# Antibody mutations at a helical face of FlgN

The starting design is an antibody Fv set against the helices of FlgN, a flagellar export chaperone from Actinomycetota. Structures and binding outcomes here are all computed predictions, not measurements.

Target: MRLREVSDILWRERRLLELLQFKLTEEQLLVAAGRVRWLPSATREVELIMIELQRAELTRAVAVDELAIDLGLVPNPSLAELAAAAPDPWNGVFERHRHALDVAVVEVNALADESHRLLACKVDDIRAALQKVEATT

Starting design: VH: QVQLQQPGAELVKPGASVKLSCKASGYFFMLGSIHWVKQRPGRGLEWIGRIRVLLGDTKYNEKFKSKATLTVDKPSSTAYMQLSSLTSEDSAVYYCARVRLFGNGAMDYWGQGTTVTVSS VL: QAVVTQESALTTSPGETVTLTCRSSTGAVTTGNGANWVQEKPDHLFTGLIGGTSNRFPGVPARFSGSLIGNKAALTITGAQTEDEAIYFCALVYNGRWVFGGGTKLTVL

Here is the predicted structure of the unmutated complex.
């Protein structure tokens, strides 16, 4: 029961991380295509997904503490500790979640940093263009 | 370049409060948390607490729960720590450090530290 | 209340392998403690080396590695350099709360 609940929360986090990768990639493509009109909407969508991830993380913390009691673990175990203590087949399920989350987090962090860099450069380009217009009027 | 910029020094009187700043740049500030660490000679490093940027939720070391208050200002990408009711025991170097969302609790980038001196 | 213990000092020579350890008062260190290793060089220059027990940060030389050895977290420097002379702190995480060790002063002669 609690094993499935934690696994369902982890699946939700994995789906949200995948969606976040997609939305960050969309934002980068909009910058590359010069579609400045859509950038505020793309940024808002990224922020909404990050909010949902933070909420899912809080929900997981509660569910994991309850599961830890059932498994005889200290409070706030890692996914690795849960996997080691969980009965078959849940030991394999949690290890696969742990690995998938580790990979997704690396990808999200890289994409987020690239998007930040690209947006900063685009703001500078817009400023330079506006200065040229002002100088010729 | 990821940077966490802190003021170099603060001189304050006993009983007063001080608000220390940590300005982040070069990364997506909303994605992760800022941790605060105290350093005194002979006492090593003490974790004070952390604030997660997006929702502003905090967690504190019990020793500092009545001493420190953590906040963020998202528009300026700046984290703050207020220290209240200062005593000589609060004289130390205070660092901010970054931990990414799902970064496995990894403090990868550190500020240069603010030296707080509590003197009459 | 957890206490994290490190060797107070270690001495090595250039080219040697040295291992720093990090022990928890609560029991065996696990990956759930997310061991962090940070280097302090003169002038309060802190640099993160390792997080999550074994994950080396970008730009950290490959000679630094993190692991669990016995019941402890470990930082291994394979082929120590003179510039590795520093104080090394570990931190262990318990229920989202961080506890630093006392630091190990590494001397490279």
């Amino acid at each position: 029961m609690r094993l499935r609940e934690v696994s369902d929360i982890l699946w939700r986090e994995r789906r949200l991380l995948e969606l976040l990768q997609f939305k960050l990639t969309e934002e980068q493509l909009l910058v590359a295509a010069g579609r400045v009109r859509w950038l505020p909407s793309a940024t808002r969508e990224v922020e909404l997904i990050m909010i949902e991830l933070q909420r899912a993380e809080l929900t997981r913390a509660v569910a994991v503490d309850e599961l830890a009691i059932d498994l005889g673990l200290v409070p706030n175990p890692s996914l690795a500790e849960l996997a080691a203590a969980a009965p078959d087949p849940w030991n394999g399920v949690f290890e696969r979640h742990r690995h998938a989350l580790d990979v997704a987090v690396v990808e999200v962090n890289a994409l987020a940093d690239e998007s930040h860099r690209l947006l900063a450069c685009k703001v500078d380009d817009i400023r330079a263009a506006l200065q040229k217009v002002e100088a010729t009027t | 370049q990821v940077q966490l910029q802190q003021p170099g020094a603060e001189l304050v009187k006993p009983g007063a409060s001080v608000k220390l700043s940590c300005k982040a740049s070069g990364y997506f500030f909303m994605l992760g948390s800022i941790h605060w660490v105290k350093q005194r000679p002979g006492r090593g490093l003490e974790w004070i607490g952390r604030i997660r940027v997006l929702l502003g939720d905090t967690k504190y070391n019990e020793k500092f729960k009545s001493k420190a208050t953590l906040t963020v200002d998202k528009p300026s990408s700046t984290a703050y720590m207020q220290l209240s009711s200062l005593t000589s025991e609060d004289s130390a170097v205070y660092y901010c450090a970054r931990v990414r969302l799902f970064g496995n609790g990894a403090m990868d980038y550190w500020g240069q530290g603010t030296t707080v001196t509590v003197s009459s | 209340q957890a206490v994290v213990t490190q060797e107070s000092a270690l001495t090595t020579s250039p080219g040697e392998t040295v291992t720093l350890t990090c022990r928890s008062s609560t029991g065996a260190v696990t990956t759930g403690n997310g061991a962090n290793w940070v280097q302090e060089k003169p002038d309060h220059l802190f640099t993160g080396l390792i997080g999550g027990t074994s994950n080396r940060f970008p730009g950290v030389p490959a000679r630094f590695s993190g692991s669990l050895i016995g019941n402890k977290a470990a930082l291994t420097i394979t082929g120590a350099q003179t510039e590795d002379e520093a104080i090394y702190f570990c931190a262990l995480v318990y229920n989202g709360r961080w506890v630093f060790g006392g630091g190990t002063k590494l001397t490279v002669l």

Numbering runs sequentially along each chain. Heavy-chain Phe28, Leu31 and Leu54 surround target Met50, and heavy-chain Phe102 lies against target Leu17, Leu53 and Val105. Heavy-chain Arg52 and Arg100 form salt bridges with target Glu57 and Asp113, respectively, while the light chain reaches target Asn76 and Glu81. Each candidate is compared with the template, the best design so far.

## Heavy-chain Gly26Tyr and Tyr27Asn

If Gly26Tyr and Tyr27Asn are made, the binder is predicted to bind worse. Both original CDR-H1 residues graze target His116, and the candidate cannot be placed reliably. Losing either glycine's flexibility or tyrosine's ring may disturb the loop.

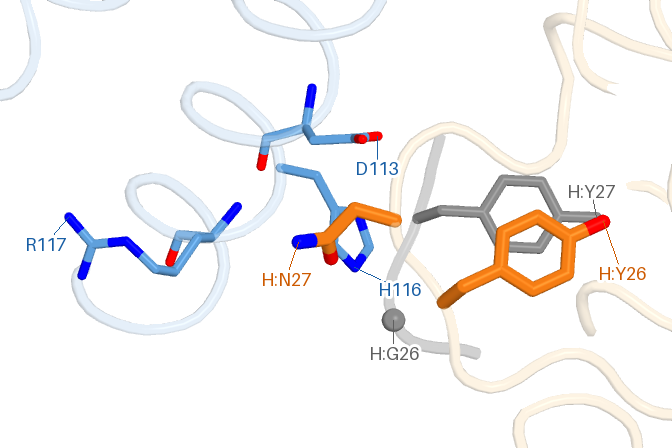
Heavy-chain Gly26Tyr and Tyr27Asn overlaid on the template's pose near target Asp113, His116 and Arg117, with old side chains gray, new ones orange and target residues blue. Only one of the repeated predictions is pictured each time, with dashes for its possible hydrogen bonds; a bond that most other predictions lack is treated as absent in the text.

## Heavy-chain Phe28Arg and light-chain Gly96Asn

For Phe28Arg with Gly96Asn, predicted binding is higher, and this candidate becomes the template. In CDR-H1, Phe28 rests against target Val46, Met50 and Ala112; arginine instead forms a salt bridge with target Glu27 and a hydrogen bond to Ser115. Heavy-chain Leu101 also gains contact with target Met50. Light-chain position 96 loses its faint touch on target Asn76, so arginine is the likelier contributor, though it is not isolated.

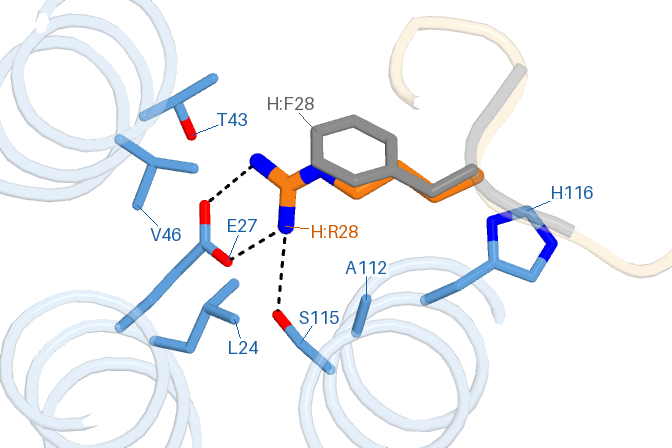
Heavy-chain Phe28Arg with target Glu27, Val46, Ala112 and Ser115.

## Heavy-chain Leu31Gln and Leu101Pro

In this binder, Leu31Gln with Leu101Pro leaves predicted binding about the same, and the template stays. Gln31 keeps leucine's contact with target Met50 and adds a hydrogen bond to Asn109. In CDR-H3, Pro101 gives up target Met50 and only skims Val105 and Asn109, while heavy-chain Phe102 loses target Leu17. The polar gain may offset the lost packing.

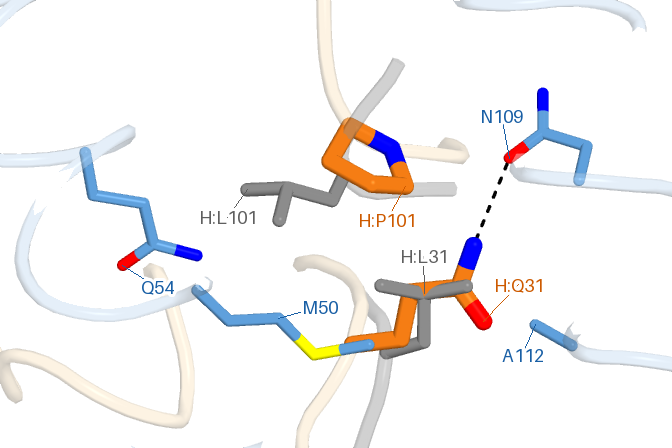
Heavy-chain Leu31Gln and Leu101Pro with target Met50, Gln54, Asn109 and Ala112.

## Heavy-chain Gly26Phe, Leu54Lys and Leu55Val

With Gly26Phe, Leu54Lys and Leu55Val, the modelled association seems to deteriorate sharply, leaving no dependable pose. The template's CDR-H2 leucines together cover target Glu47, Met50, Ile51 and Gln54. Lysine brings charge to a partly hydrophobic patch and valine shortens the reach, but replacing Gly26, beside target His116, could also be responsible.

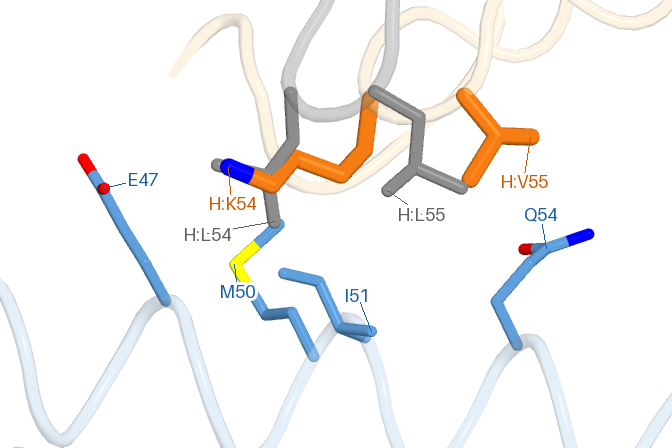
Heavy-chain Leu54Lys and Leu55Val with target Glu47, Met50, Ile51 and Gln54.

## Heavy-chain Leu31Phe

The Leu31Phe variant's predicted engagement likely intensifies greatly, and it becomes the template. Leucine contacts only target Met50, whereas phenylalanine spans Leu24, Val46, Met50 and Ala112. The larger ring appears to fill a hydrophobic hollow between helices, including surface that heavy-chain Phe28 covers in the starting design.

Neighbours shift too. Heavy-chain Met30 takes over target Glu47 from heavy-chain Leu54, and heavy-chain Phe102 trades target Leu17 for Leu20 and Met50 as heavy-chain Leu101 draws back.

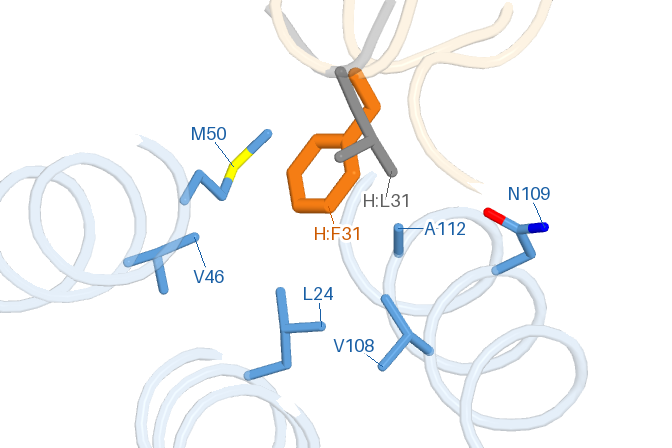
Heavy-chain Leu31Phe with target Leu24, Val46, Met50 and Ala112.

## Heavy-chain Arg52Asn and Phe102Leu

If Arg52Asn and Phe102Leu are made, the binder is expected to bind about equally well, so neither is kept. In this template, CDR-H2 Arg52 only brushes target Gln54, whereas asparagine hydrogen-bonds to it. At CDR-H3 position 102, leucine keeps most of the ring's contacts but misses target Leu20. Heavy-chain Phe31 loses target Leu24, while heavy-chain Arg100 and Leu101 add contacts. Gains and losses plausibly cancel.

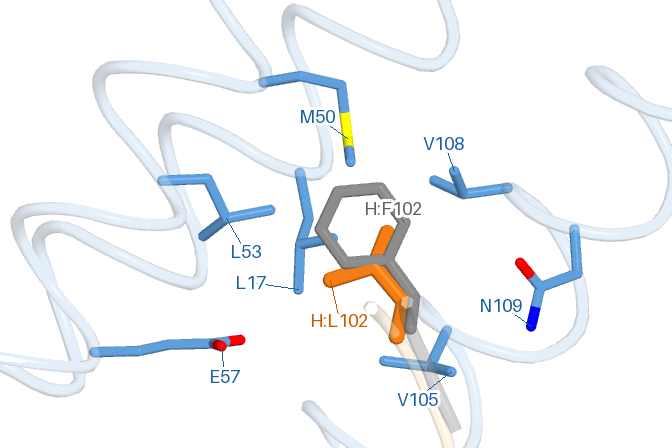
Heavy-chain Phe102Leu with target Met50, Leu53, Val105, Val108 and Asn109.

## Heavy-chain Tyr27Leu, Leu54Lys and Arg100Pro

For Tyr27Leu, Leu54Lys and Arg100Pro together, predicted binding is much lower, and no convincing complex emerges. In the template, Tyr27 bonds through its backbone to target His116, Leu54 covers target Met50, Ile51 and Gln54, and Arg100 pairs with target Asp113. Proline cannot make that salt bridge, but with several sites changed the blame cannot be assigned.

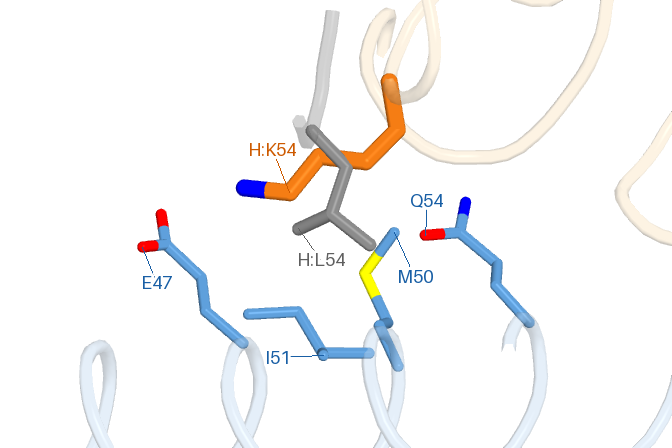
Heavy-chain Leu54Lys with target Glu47, Met50, Ile51 and Gln54.

## Heavy-chain Phe102Leu and light-chain Gly34Ser

In this binder, Phe102Leu with Gly34Ser reduces predicted binding. Leucine again falls short of target Leu20, and heavy-chain Arg28 loses its hydrogen bond to target Ser115. Light-chain position 34, in CDR-L1, has no lasting target contact as either residue. The smaller side chain at 102 may be costly here, though an indirect effect of serine remains possible.

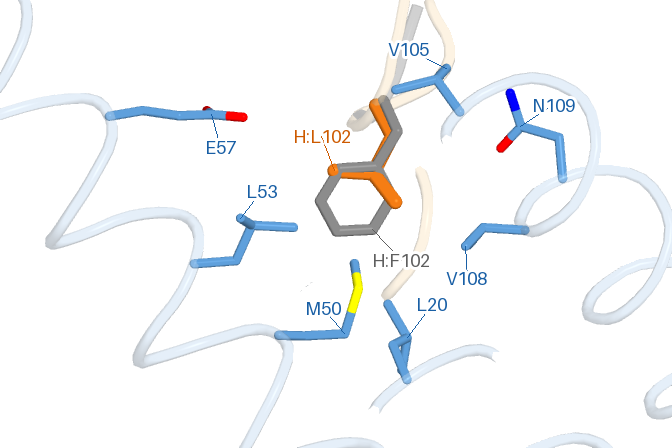
Heavy-chain Phe102Leu with target Leu20, Met50, Leu53 and Val105.

## Heavy-chain Tyr27His, Asp57His and Leu101Val

With Tyr27His, Asp57His and Leu101Val, the computed association seems to deteriorate steeply. Yet His27 keeps the backbone bond to target His116, His57 turns a faint contact with target Gln54 into a hydrogen bond, and heavy-chain Phe102 regains target Leu17. Val101 loses only marginal contacts with target Met50 and Gln54. The contacts do not explain so large a drop.

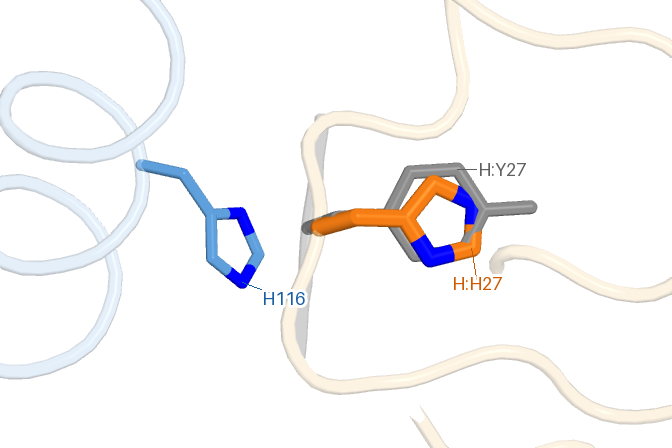
Heavy-chain Tyr27His beside target His116.

## Heavy-chain Phe102Leu and light-chain Asn95Gln

The Phe102Leu and Asn95Gln variant's predicted engagement likely fades. In CDR-L3, the longer glutamine settles more closely against target Asn76. However, Leu102 misses both target Leu20 and Met50, heavy-chain Phe31 loses target Leu24, and heavy-chain Arg28 loses target Ser115. A closer contact at the edge apparently cannot repay a looser centre.

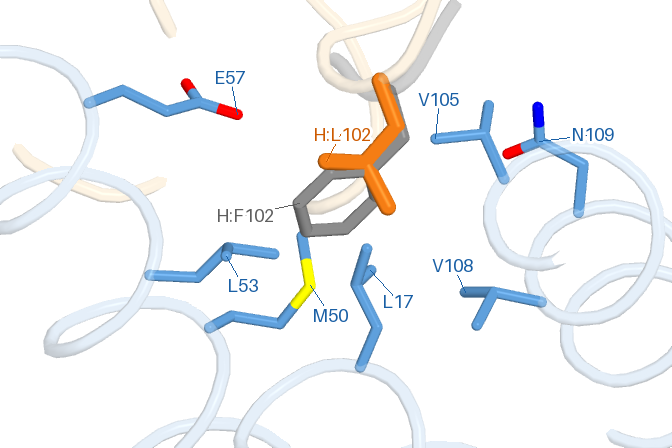
Heavy-chain Phe102Leu with target Met50, Leu53, Val105 and Val108.

## Heavy-chain Tyr27Gln and Arg28His

If Tyr27Gln and Arg28His are made, the binder is predicted to bind far worse, and its placement becomes uncertain. The template's residues here hold target His116, Glu27 and Ser115. Histidine is shorter than arginine and mostly uncharged, so it is probably a poor partner for target Glu27, but the loss of tyrosine may matter as much.

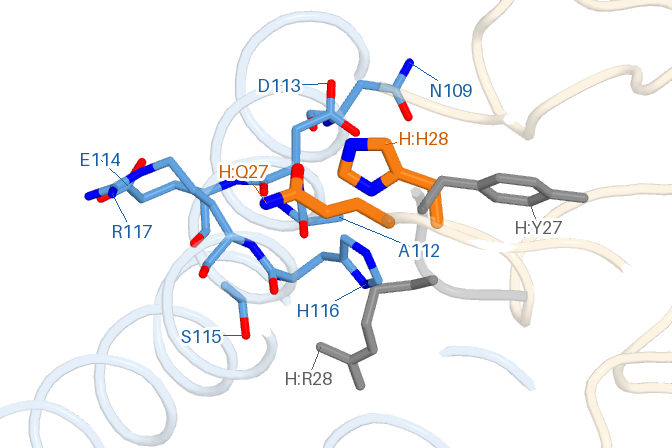
Heavy-chain Tyr27Gln and Arg28His overlaid on the template's pose near target Ala112, Asp113, Ser115 and His116.

## Heavy-chain Gly32Ser, Arg52Asn and Gly105Lys

For Gly32Ser, Arg52Asn and Gly105Lys together, predicted binding is higher, and all three enter the template. Asn52 again replaces arginine's glancing contact with a hydrogen bond to target Gln54, this time with heavy-chain Phe102 intact. The backbone of light-chain Gly32 also gains a hydrogen bond to target Glu81. Heavy-chain positions 32 and 105 stay clear of the target before and after, but could shape their loops, so asparagine cannot take sole credit.

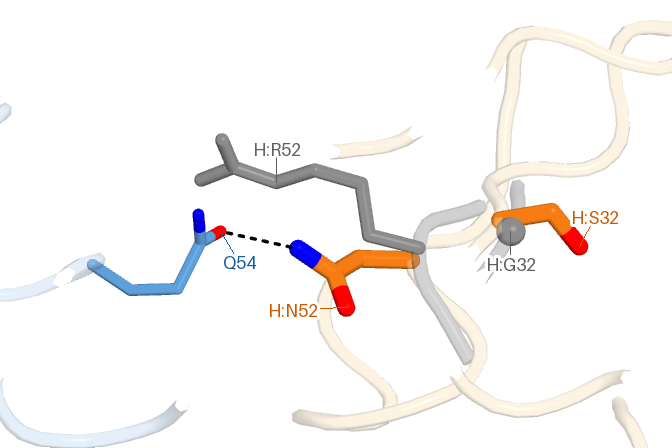
Heavy-chain Arg52Asn and Gly32Ser with target Gln54.

## Heavy-chain Tyr27Arg

In this binder, Tyr27Arg greatly reduces predicted binding, and no trustworthy pose remains. Tyrosine's hydrogen bond to target His116 uses the backbone, which arginine could also supply. This lone mutation therefore suggests that the side chain matters, perhaps by holding CDR-H1 in shape. That would fit the earlier histidine candidate, which keeps the bond yet fares badly.

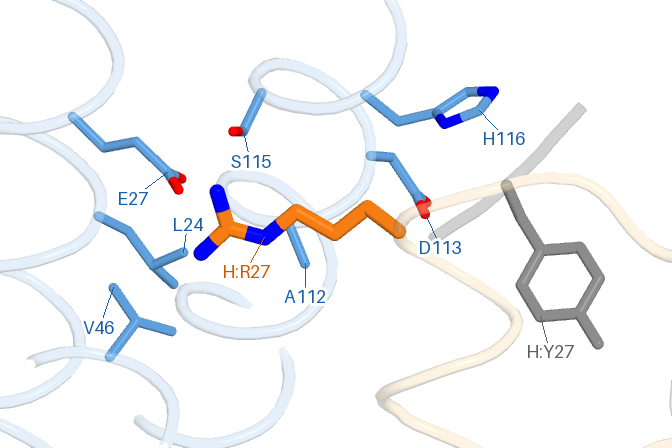
Heavy-chain Tyr27Arg overlaid on the template's pose near target Asp113, Ser115 and His116.

## Heavy-chain Met30Ile

With Met30Ile, the modelled association seems to hold, and the template is unchanged. Isoleucine lies against target Glu47 and Met50 just as methionine does, although heavy-chain Phe102 loses target Val108. This CDR-H1 position appears to tolerate a branched side chain.

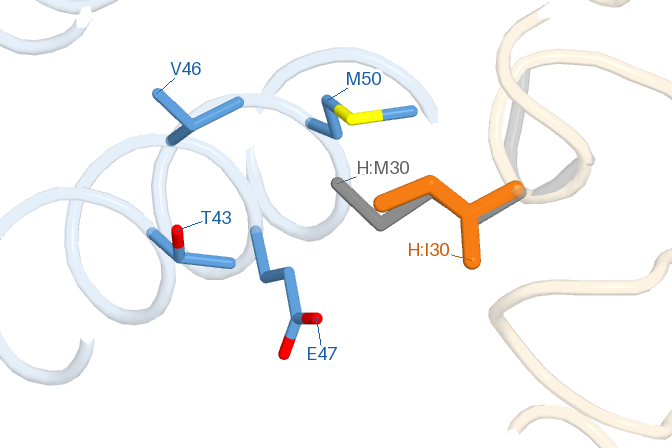
Heavy-chain Met30Ile with target Thr43, Val46, Glu47 and Met50.

## Heavy-chain Tyr27Pro and Arg28Gln, light-chain Asn95Ile

The Tyr27Pro, Arg28Gln and Asn95Ile variant's predicted engagement likely fades severely, with no credible placement on the target. Proline removes the ring and constrains the backbone that bonds to target His116, while glutamine lacks the charge to pair with target Glu27. Light-chain Asn95 only grazes target Asn76, making the heavy-chain mutations the stronger suspects.

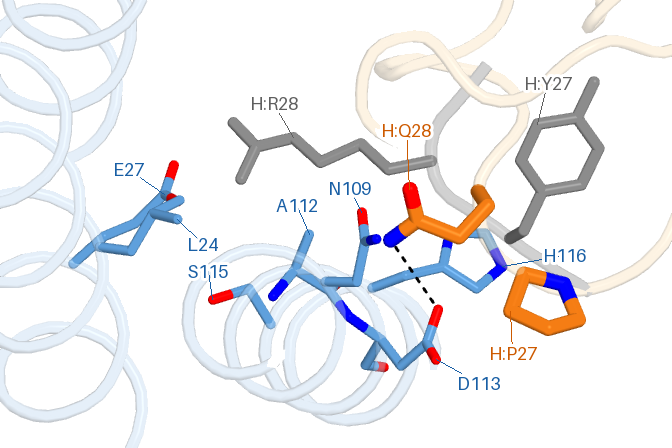
Heavy-chain Tyr27Pro and Arg28Gln with target Glu27, Asp113, Ser115 and His116.

## Heavy-chain Arg28Met

If Arg28Met is made, the binder is expected to bind worse. Methionine leans on target Ala112 and His116 but forfeits the salt bridge with Glu27 and the hydrogen bond to Ser115. Because the mutation stands alone, it supports the inference that arginine's charged tip matters more here than simply having a long side chain.

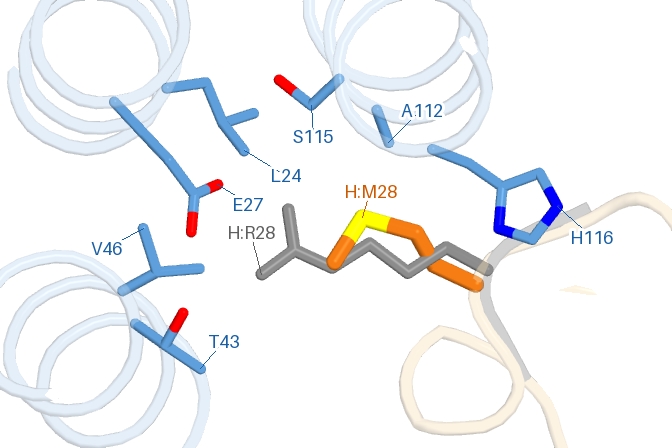
Heavy-chain Arg28Met with target Glu27, Ala112, Ser115 and His116.

## Heavy-chain Met30Thr, Phe31Leu and Phe102Leu

For Met30Thr, Phe31Leu and Phe102Leu together, predicted binding is roughly steady, and the template stays. Leu31 retains only target Met50, and Leu102 misses target Leu20. Thr30 leaves target Met50 but hydrogen-bonds to Glu47, while heavy-chain Arg28 trades target Ser115 for Val46 and the backbone of Thr43. These new contacts may compensate, though they do not fully explain why losing both rings costs so little.

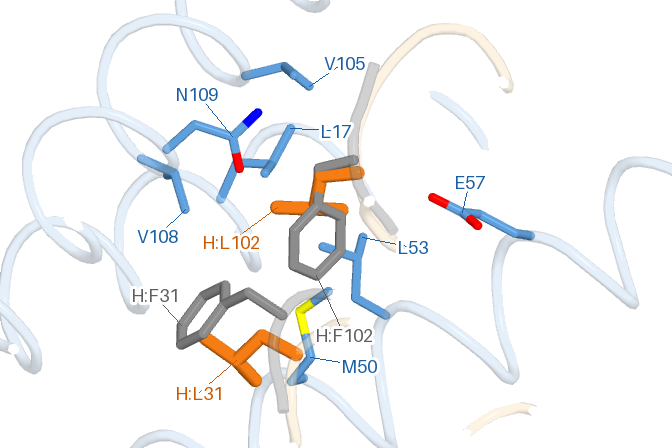
Heavy-chain Phe31Leu and Phe102Leu with target Met50, Leu53, Val105 and Val108.

## The best design and what FlgN favors

The best design carries heavy-chain Phe28Arg, Leu31Phe, Gly32Ser, Arg52Asn and Gly105Lys, plus light-chain Gly96Asn. It is predicted to bind far better than the start, with a confidently modelled interface.

Best design: VH: QVQLQQPGAELVKPGASVKLSCKASGYRFMFSSIHWVKQRPGRGLEWIGRINVLLGDTKYNEKFKSKATLTVDKPSSTAYMQLSSLTSEDSAVYYCARVRLFGNKAMDYWGQGTTVTVSS VL: QAVVTQESALTTSPGETVTLTCRSSTGAVTTGNGANWVQEKPDHLFTGLIGGTSNRFPGVPARFSGSLIGNKAALTITGAQTEDEAIYFCALVYNNRWVFGGGTKLTVL

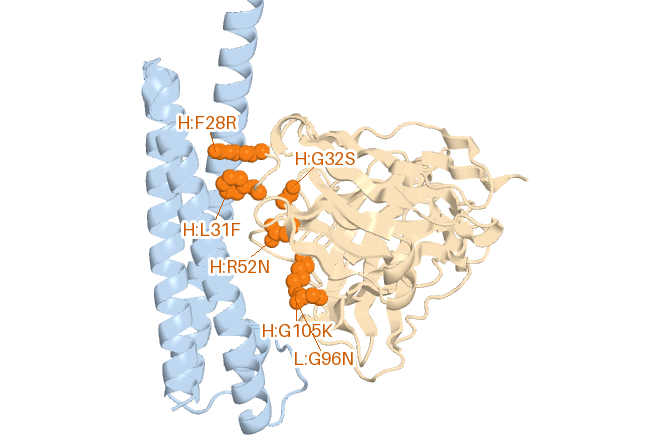
The whole complex, with the target pale blue, the binder pale orange and side chains that differ from the start as orange spheres.

The predictions favor hydrophobic cover around target Met50. Heavy-chain Phe31, the clearest single gain, extends it to target Leu24, Val46 and Ala112, while heavy-chain Phe102 reaches target Leu20, Leu53, Val105 and Val108. Neither ring is indispensable in every combination, but no candidate with leucine at 102 improves on its template. Heavy-chain Leu54 and Leu55 cover target Ile51, and heavy-chain position 30 accepts methionine or isoleucine.

Around that centre, the predictions favor matched polar partners: heavy-chain Arg28 for target Glu27 and Ser115, and heavy-chain Asn52 for target Gln54. The best design also retains heavy-chain Arg100 against target Asn109 and Asp113, while light-chain Thr30, Thr31 and Gly32 supply hydrogen bonds at target Ser78 and Glu81.

Above all, the predictions favor keeping heavy-chain Tyr27: every candidate replacing it fares worse, although only arginine is tested alone. They also argue against giving up heavy-chain Arg28. Lysine at heavy-chain 54, bulky residues at 26 and proline at 100 appear only in unfavorable combinations, so they merit caution without being individually shown to be at fault.